Scientist: The target is a radical SAM protein, and the site is awkward. Aromatic and aliphatic side chains sit beside acidic ones, so a binder has to cover greasy surface without leaving charges unanswered. Which swaps help?

Colleague: Here are the two chains. The binder is a 73-residue helical minibinder.

Target: MLIKGVTDEDFVNYRVPSMFIATNECTFKCDHDAGEAVCQNSSLPKMKTYNVKIDDLVKRYLSNDITHAVVFGGLEPFDQYIDIYDFISVLRYQYECLDPVVIYTGYNKNEIDGKISFMASMPNIIVKFGRFIPGHEKHFDEVLGVNLASDNQYAEQIS
Starting binder: GVDFSKLSDEELKEYLREMIKVLKEKKPDNEDAKLLIKVFEMLIEKIENGEVNKRIIQLMEDGKEFMKKILSQ

The predicted pose of the binder on its target:
């Protein structure tokens, strides 16, 4: 799968220490589609892309005793759905690991209902919905245990 | 029902191709069907690469169940 990078031990995107995987694809024109709204990751599209094997990422995760969750973020994880789905399937069906998988998306839930429904066949997945909107207030999200940047964003346990 | 764990690699790929064909014929404009076709194409590629295991079999079962939901709409 193509990624921007991996943080082996991330402490800011979920209540549990996590491996953070920054995905590479985005069909959004963040600044254009949101008027002059700035994408929260506006520097990330310019970063180098890495092609990594999903099995190697899963093994890297499992070898770390510090982290007990996986977080997908970066550009738009749901624009790389097949890669995310396959990663979770390796974690769940090959290694039988039930650690939470958290997916940060700019989509609203109603934009990806079918994708959510199908991914929910695998257990213990959390999704943060909603685009960043400049001028909206930050708020604490109880599902993630962190502050989200605009009050239209929220997380939900989908499975 | 079909027990995917008892099929050969060629039989698994043929089953996936048939499911793709049915989705394209019955739900050509359905976005969920288009997504599931991409998942089945990924599974065909993994089987062609010799990667058949209990994970691939479970993914075929999950995909077949989702296909039933799509076709019942």
């Amino acid at each position: 799968m193509l990624i921007k990078g991996v943080t082996d031990e991330d402490f800011v995107n979920y209540r549990v220490p996590s491996m953070f995987i920054a995905t590479n694809e985005c069909t959004f024109k963040c600044d254009h589609d949101a008027g002059e709204a700035v994408c929260q990751n506006s520097s990330l599209p310019k970063m180098k892309t890495y092609n990594v094997k999903i099995d190697d990422l899963v093994k890297r995760y499992l070898s770390n005793d510090i982290t007990h969750a996986v977080v997908f973020g970066g550009l738009e994880p749901f624009d790389q759905y097949i890669d995310i789905y396959d990663f979770i399937s390796v974690l769940r069906y090959q290694y039988e690991c039930l650690d939470p998988v958290v997916i940060y998306t700019g989509y609203n839930k109603n934009e990806i209902d079918g994708k959510i429904s199908f991914m929910a066949s695998m257990p213990n997945i959390i999704v943060k919905f909603g685009r960043f909107i400049p001028g909206h207030e930050k708020h604490f999200d109880e599902v993630l245990g962190v502050n989200l940047a605009s009050d239209n964003q929220y997380a939900e346990q989908i499975s | 029902g079909v027990d995917f764990s008892k099929l050969s690699d060629e039989e698994l790929k043929e089953y996936l191709r048939e499911m793709i064909k049915v989705l394209k014929e019955k739900k050509p404009d359905n976005e969920d069907a288009k997504l599931l076709i991409k998942v089945f194409e990924m599974l065909i590629e993994k089987i062609e690469n010799g990667e058949v295991n209990k994970r691939i079999i479970q993914l075929m079962e999950d995909g077949k169940e989702f296909m039933k939901k799509i076709l019942s709409q």

Colleague: At the start, the binder's L35, L36, V39 and M42 on helix 2 and L59 and F66 on helix 3 supply most of the greasy contact. K46 and R55 pair with the target's D86, and K54 with its E96. Every structure and every binding effect we discuss is computed; plausible as they look, none has been measured. Each trial modifies the reference, which changes only when a trial comes out ahead.

Scientist: The first trial makes two swaps on the binder: K to M at position 46 and R to K at position 55. How does it do?

Colleague: It comes out far behind in the prediction. In the reference, K46 and R55 both form salt bridges with the target's D86, and R55 also hydrogen-bonds to S89 and Q94. The variant has no reliable predicted pose, so its new contacts can't be read. Losing a positive charge at position 46 may hurt beside D86, but the swaps aren't separated.

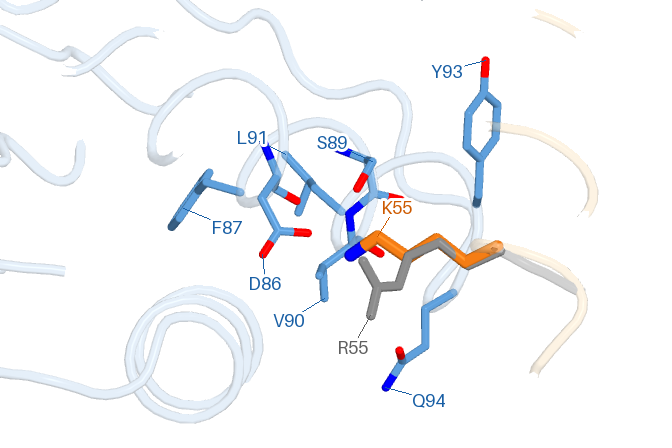
R to K at position 55, laid onto the earlier design's pose, near the target's D86, S89, V90, Y93 and Q94; old side chain gray, new one orange, target residues blue. Throughout, dashed lines are the polar contacts of just the one model drawn; the text follows the consensus of the predictions, so the two can differ.

Scientist: Next, D to S at position 32, K to R at position 46 and F to M at position 66, all on the binder.

Colleague: Far behind again. R46 keeps the salt bridge with the target's D86 and adds one with its D55, while M66 still packs against F118. However, the binder's D62 loses its hydrogen bond to Y93, and its E51 now sits near D55, where like charges should repel. That may offset the extra salt bridge.

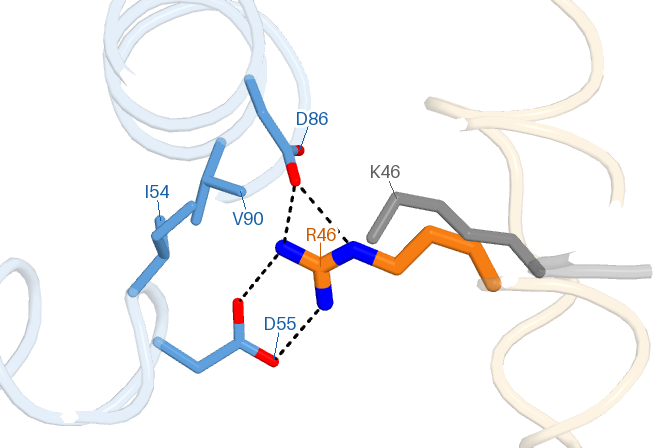
K to R at position 46 on the binder, with the target's I54, D55, D86 and V90.

Scientist: Then L to T at position 35, R to G at position 55 and F to W at position 66?

Colleague: This trial comes out behind, though not by as much. T35 still reaches the target's Y81 and K115, and W66 covers S117 as well as F118. G55 is the obvious gap: with no side chain, it has only a marginal contact with Y93 where R55 had many. The binder's K54 and D62 also lose their polar contacts with E96 and Y93.

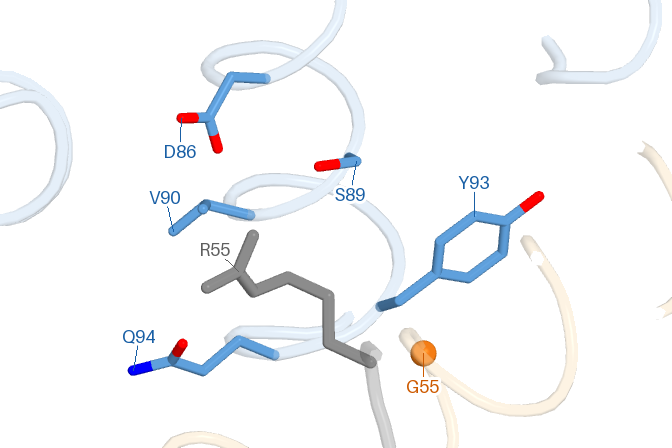
R to G at position 55 on the binder, with the target's D86, S89, V90, Y93 and Q94.

Scientist: Now V to I at position 39, R to L at position 55 and Q to N at position 58.

Colleague: In the prediction, this one comes out ahead, so all three swaps join the reference. L55 gives up R55's salt bridge and hydrogen bonds but keeps its packing on the target's S89, V90 and Y93. I39 reaches Y85 as well as F118, and N58 stays against Y93. A plausible reading is that greasy contact makes up for the lost polar ones, though no single swap can take the credit.

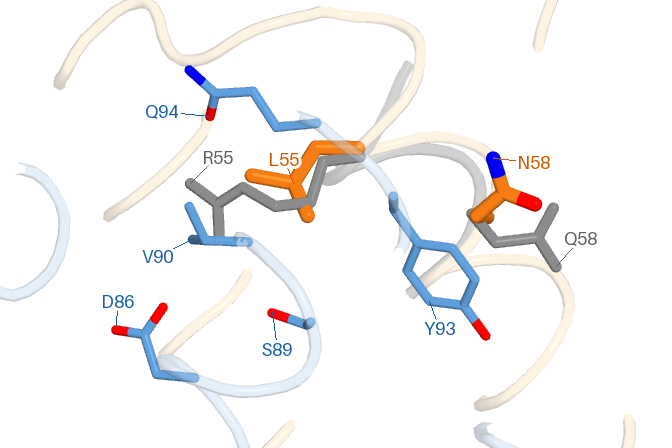
R to L at position 55 and Q to N at position 58 on the binder, with the target's D86, S89, V90, Y93 and Q94.

Scientist: On that new reference, K to E at position 26 in helix 1 and F to L at position 66 in helix 3.

Colleague: Ahead once more, and both swaps are carried forward. Position 26 has no steady target contact before or after. L66 keeps F118 but drops F66's contact with S121, which the binder's D62 now covers while also packing on Y93. The smaller side chain may let its neighbors settle closer, but the two swaps are not tested apart.

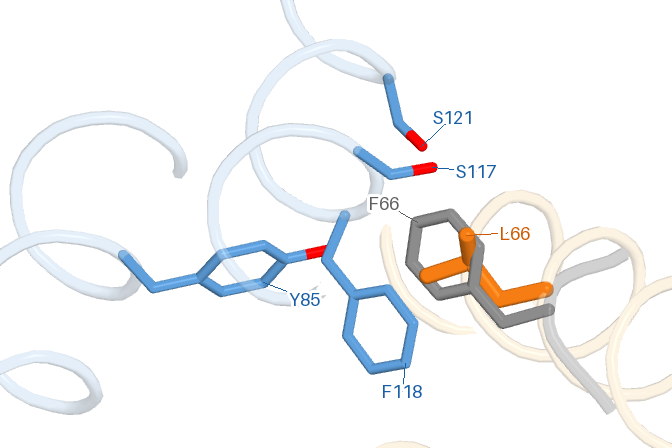
F to L at position 66 on the binder, with the target's Y85, S117, F118 and S121.

Scientist: What about L to F at position 35, L back to F at position 66, and I to K at position 70?

Colleague: That falls far behind. F35 and F66 keep their old contacts and each adds G114, so the aromatic rings don't lack for contact. K70, though, gives up I70's packing on the target's F118 for a marginal touch on S117. A charged side chain is a poor match for a greasy ring, which may be part of the cost.

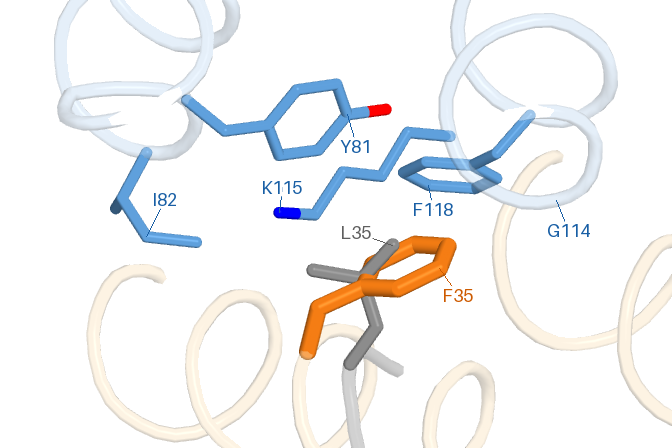
L to F at position 35 on the binder, with the target's Y81, I82, G114, K115 and F118.

Scientist: Tyrosine next: L to Y at position 35 and V to Y at position 52, in the loop between helices 2 and 3.

Colleague: The prediction puts it far behind. Y35 gains a hydrogen bond to the target's K115 and stays on F118, but loses L35's packing on Y81. Y52 remains against Q94, as V52 was. The contacts alone don't explain so large a drop.

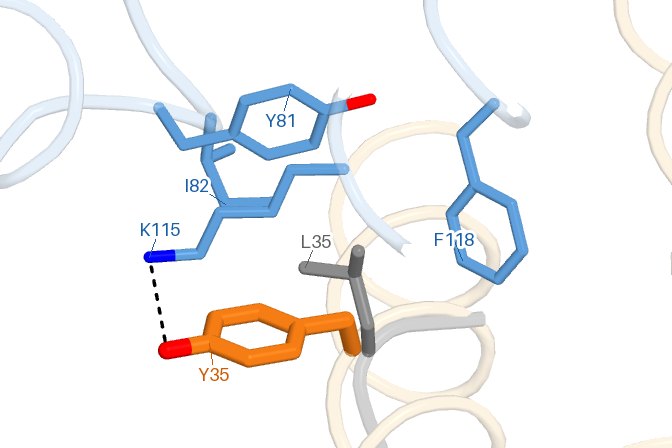
L to Y at position 35 on the binder, with the target's Y81, I82, K115 and F118.

Scientist: Then E to G at position 18, I to V at position 39 and V to P at position 52?

Colleague: Far behind, with no dependable pose to examine. In the reference, I39 packs on the target's Y85 and F118 and V52 on Q94, while E18 has no steady contact. Glycine tends to loosen a helix, so E18G may harm the binder's own fold, but the trial can't show which swap matters.

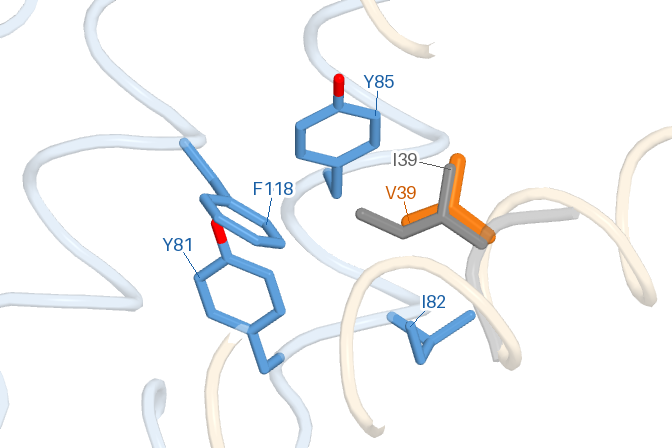
I to V at position 39, laid onto the earlier design's pose, with the target's Y81, I82, Y85 and F118.

Scientist: M to R at position 42, N to I at position 58 and L to S at position 66.

Colleague: Another result far behind the reference. R42 keeps M42's packing on the target's I82 and D86 and adds salt bridges with D83 and D86. I58 and S66 hold their partners, Y93 and F118, but D62 loses Y93 altogether. S66 is small and polar, so it probably covers F118 less well than leucine.

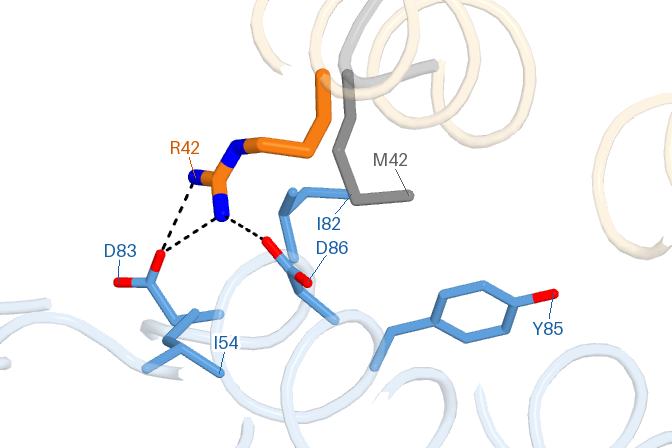
M to R at position 42 on the binder, with the target's I54, I82, D83, Y85 and D86.

Scientist: And I to V at position 39, N to H at position 58 and L to F at position 66?

Colleague: It lands far behind. All three new side chains keep their predecessors' partners: V39 on the target's Y85 and F118, H58 on Y93, F66 on F118. The losses are nearby, where D32 and L35 come off F118 and V52 comes off Q94. Perhaps the changed side-chain sizes disturb the fit around F118.

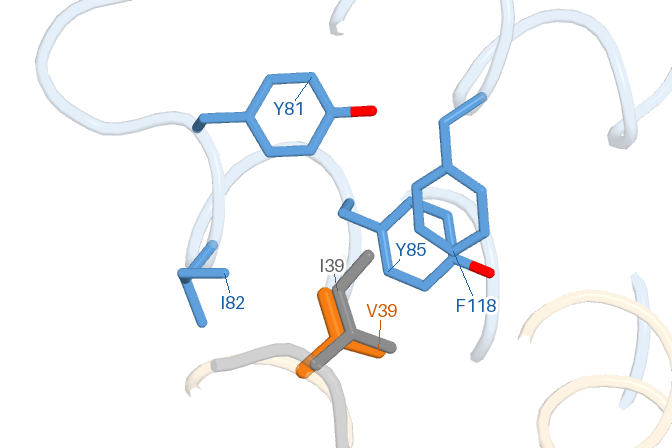
I to V at position 39 on the binder, with the target's Y81, I82, Y85 and F118.

Scientist: Now L to F at position 35 with L to D at position 59.

Colleague: Far behind, and the pose is not reliable. L59 packs on the target's S89 and Y93 in the reference, and L35 on Y81, K115 and F118. Putting a negative charge in L59's greasy place is the likelier problem, though the pair isn't split.

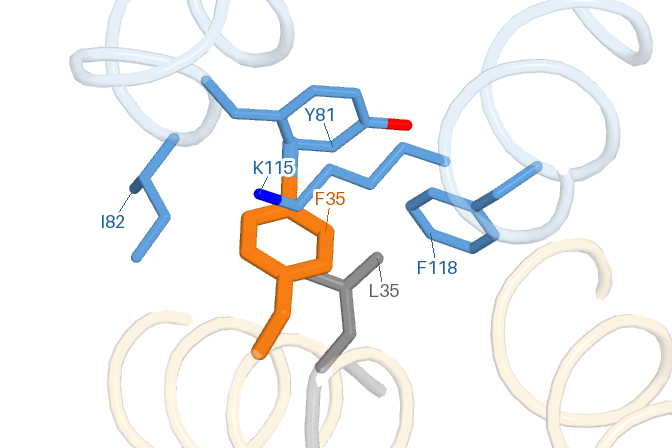
L to F at position 35 on the binder, with the target's Y81, I82, K115 and F118.

Scientist: Three charges: L to K at position 35, N to E at position 58 and L to K at position 66.

Colleague: This, too, comes out far behind, without a trustworthy pose. Both leucines pack on the target's F118 in the reference, and N58 packs on Y93. Lysine at position 35 would also sit near the target's K115, so like charges may repel there.

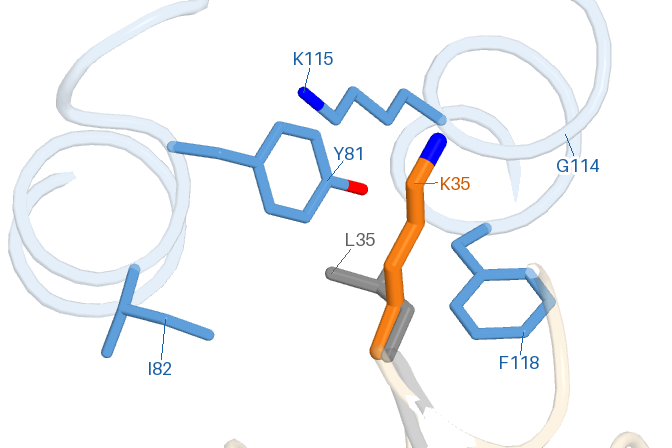
L to K at position 35, laid onto the earlier design's pose, with the target's Y81, I82, G114, K115 and F118.

Scientist: K to M at position 38, L to H at position 55 and I to Y at position 70?

Colleague: Well behind the reference, by a large margin. M38 still packs on the target's I82. H55 trades V90 for Q94, Y70 loses F118, and K54's salt bridge with E96 disappears. Histidine is more polar than leucine, so it may suit V90 less.

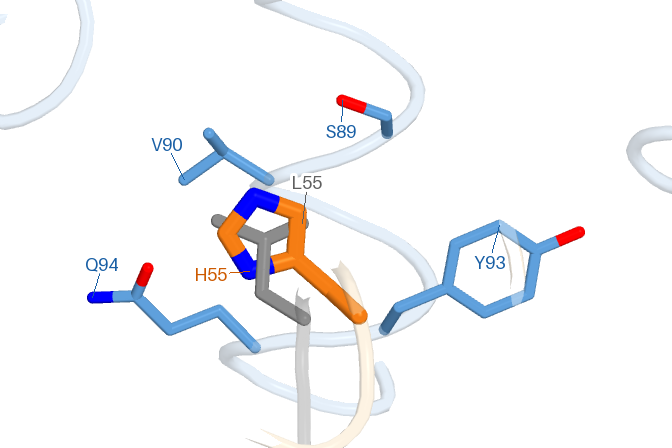
L to H at position 55 on the binder, with the target's S89, V90, Y93 and Q94.

Scientist: M to Q at position 42, K to R at position 54 and D to S at position 62.

Colleague: It comes out far behind, and no pose can be relied on. The reference has M42 on the target's I82 and D86, K54 in a salt bridge with E96, and D62 hydrogen-bonded to Y93. R54 keeps the positive charge, so the loss may lie with the other two swaps, but that is a guess.

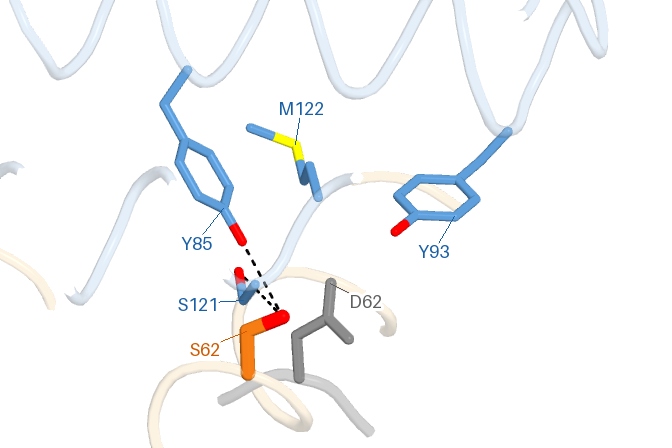
D to S at position 62 on the binder, with the target's Y85, Y93, S121 and M122.

Scientist: L to I at position 35 and K to T at position 46?

Colleague: Far behind, again with no settled pose. L to I is a mild change in chemistry, whereas T46 has no charge to offer the target's D86. Losing that salt bridge is the simpler explanation, though not a proven one.

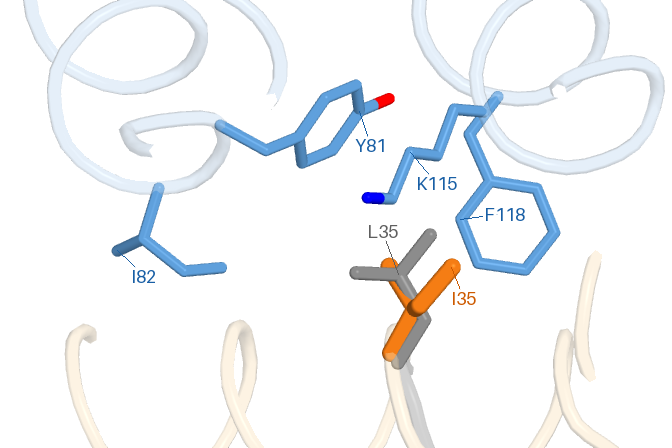
L to I at position 35, laid onto the earlier design's pose, with the target's Y81, I82, K115 and F118.

Scientist: And K to F at position 54, L to Y at position 55 and L to R at position 66?

Colleague: The prediction has it far behind. F54 loses both Q94 and the salt bridge with the target's E96. Y55 keeps L55's packing and adds a hydrogen bond to D86; R66 stays on F118 and hydrogen-bonds to its backbone and to S121. The new polar contacts don't rescue the trial, perhaps because E96 is left without its charge partner.

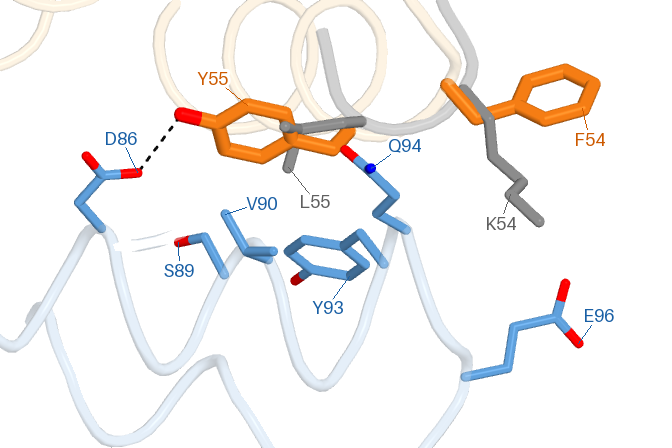
L to Y at position 55 and K to F at position 54 on the binder, with the target's D86, S89, V90, Y93, Q94 and E96.

Scientist: So which design is best overall?

Colleague: The reference set by the K26E and F66L trial, which also carries V39I, R55L and Q58N. It comes out far ahead of the starting design in the prediction.

Best design: GVDFSKLSDEELKEYLREMIKVLKEEKPDNEDAKLLIKIFEMLIEKIENGEVNKLIINLMEDGKELMKKILSQ

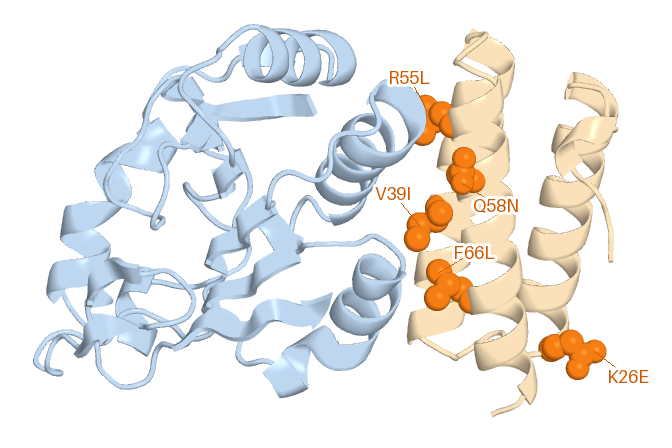
The whole final complex, with the target pale blue, the binder pale orange, and the side chains that differ from the start as orange spheres.

Scientist: What does this target want from a binder, then?

Colleague: The predictions favor a greasy core with a few well-placed charges. Around the target's F118, they favor aliphatic side chains at positions 35, 39, 66 and 70: leucine, isoleucine, leucine and isoleucine. Along S89, V90 and Y93, they favor leucine at 55 and 59, with asparagine at 58 and D62 hydrogen-bonded to Y93. Near the acidic residues, keep lysine at 46 for D86 and at 54 for E96, and keep M42 on I82 and D86.

As for what to avoid, every trial that puts a charged or small polar side chain at 35 or 66 comes out behind, and so does every one that replaces K46, even with arginine. Extra hydrogen bonds or salt bridges don't guarantee a gain either. Since every trial combines swaps, these are leanings for each position, not isolated effects.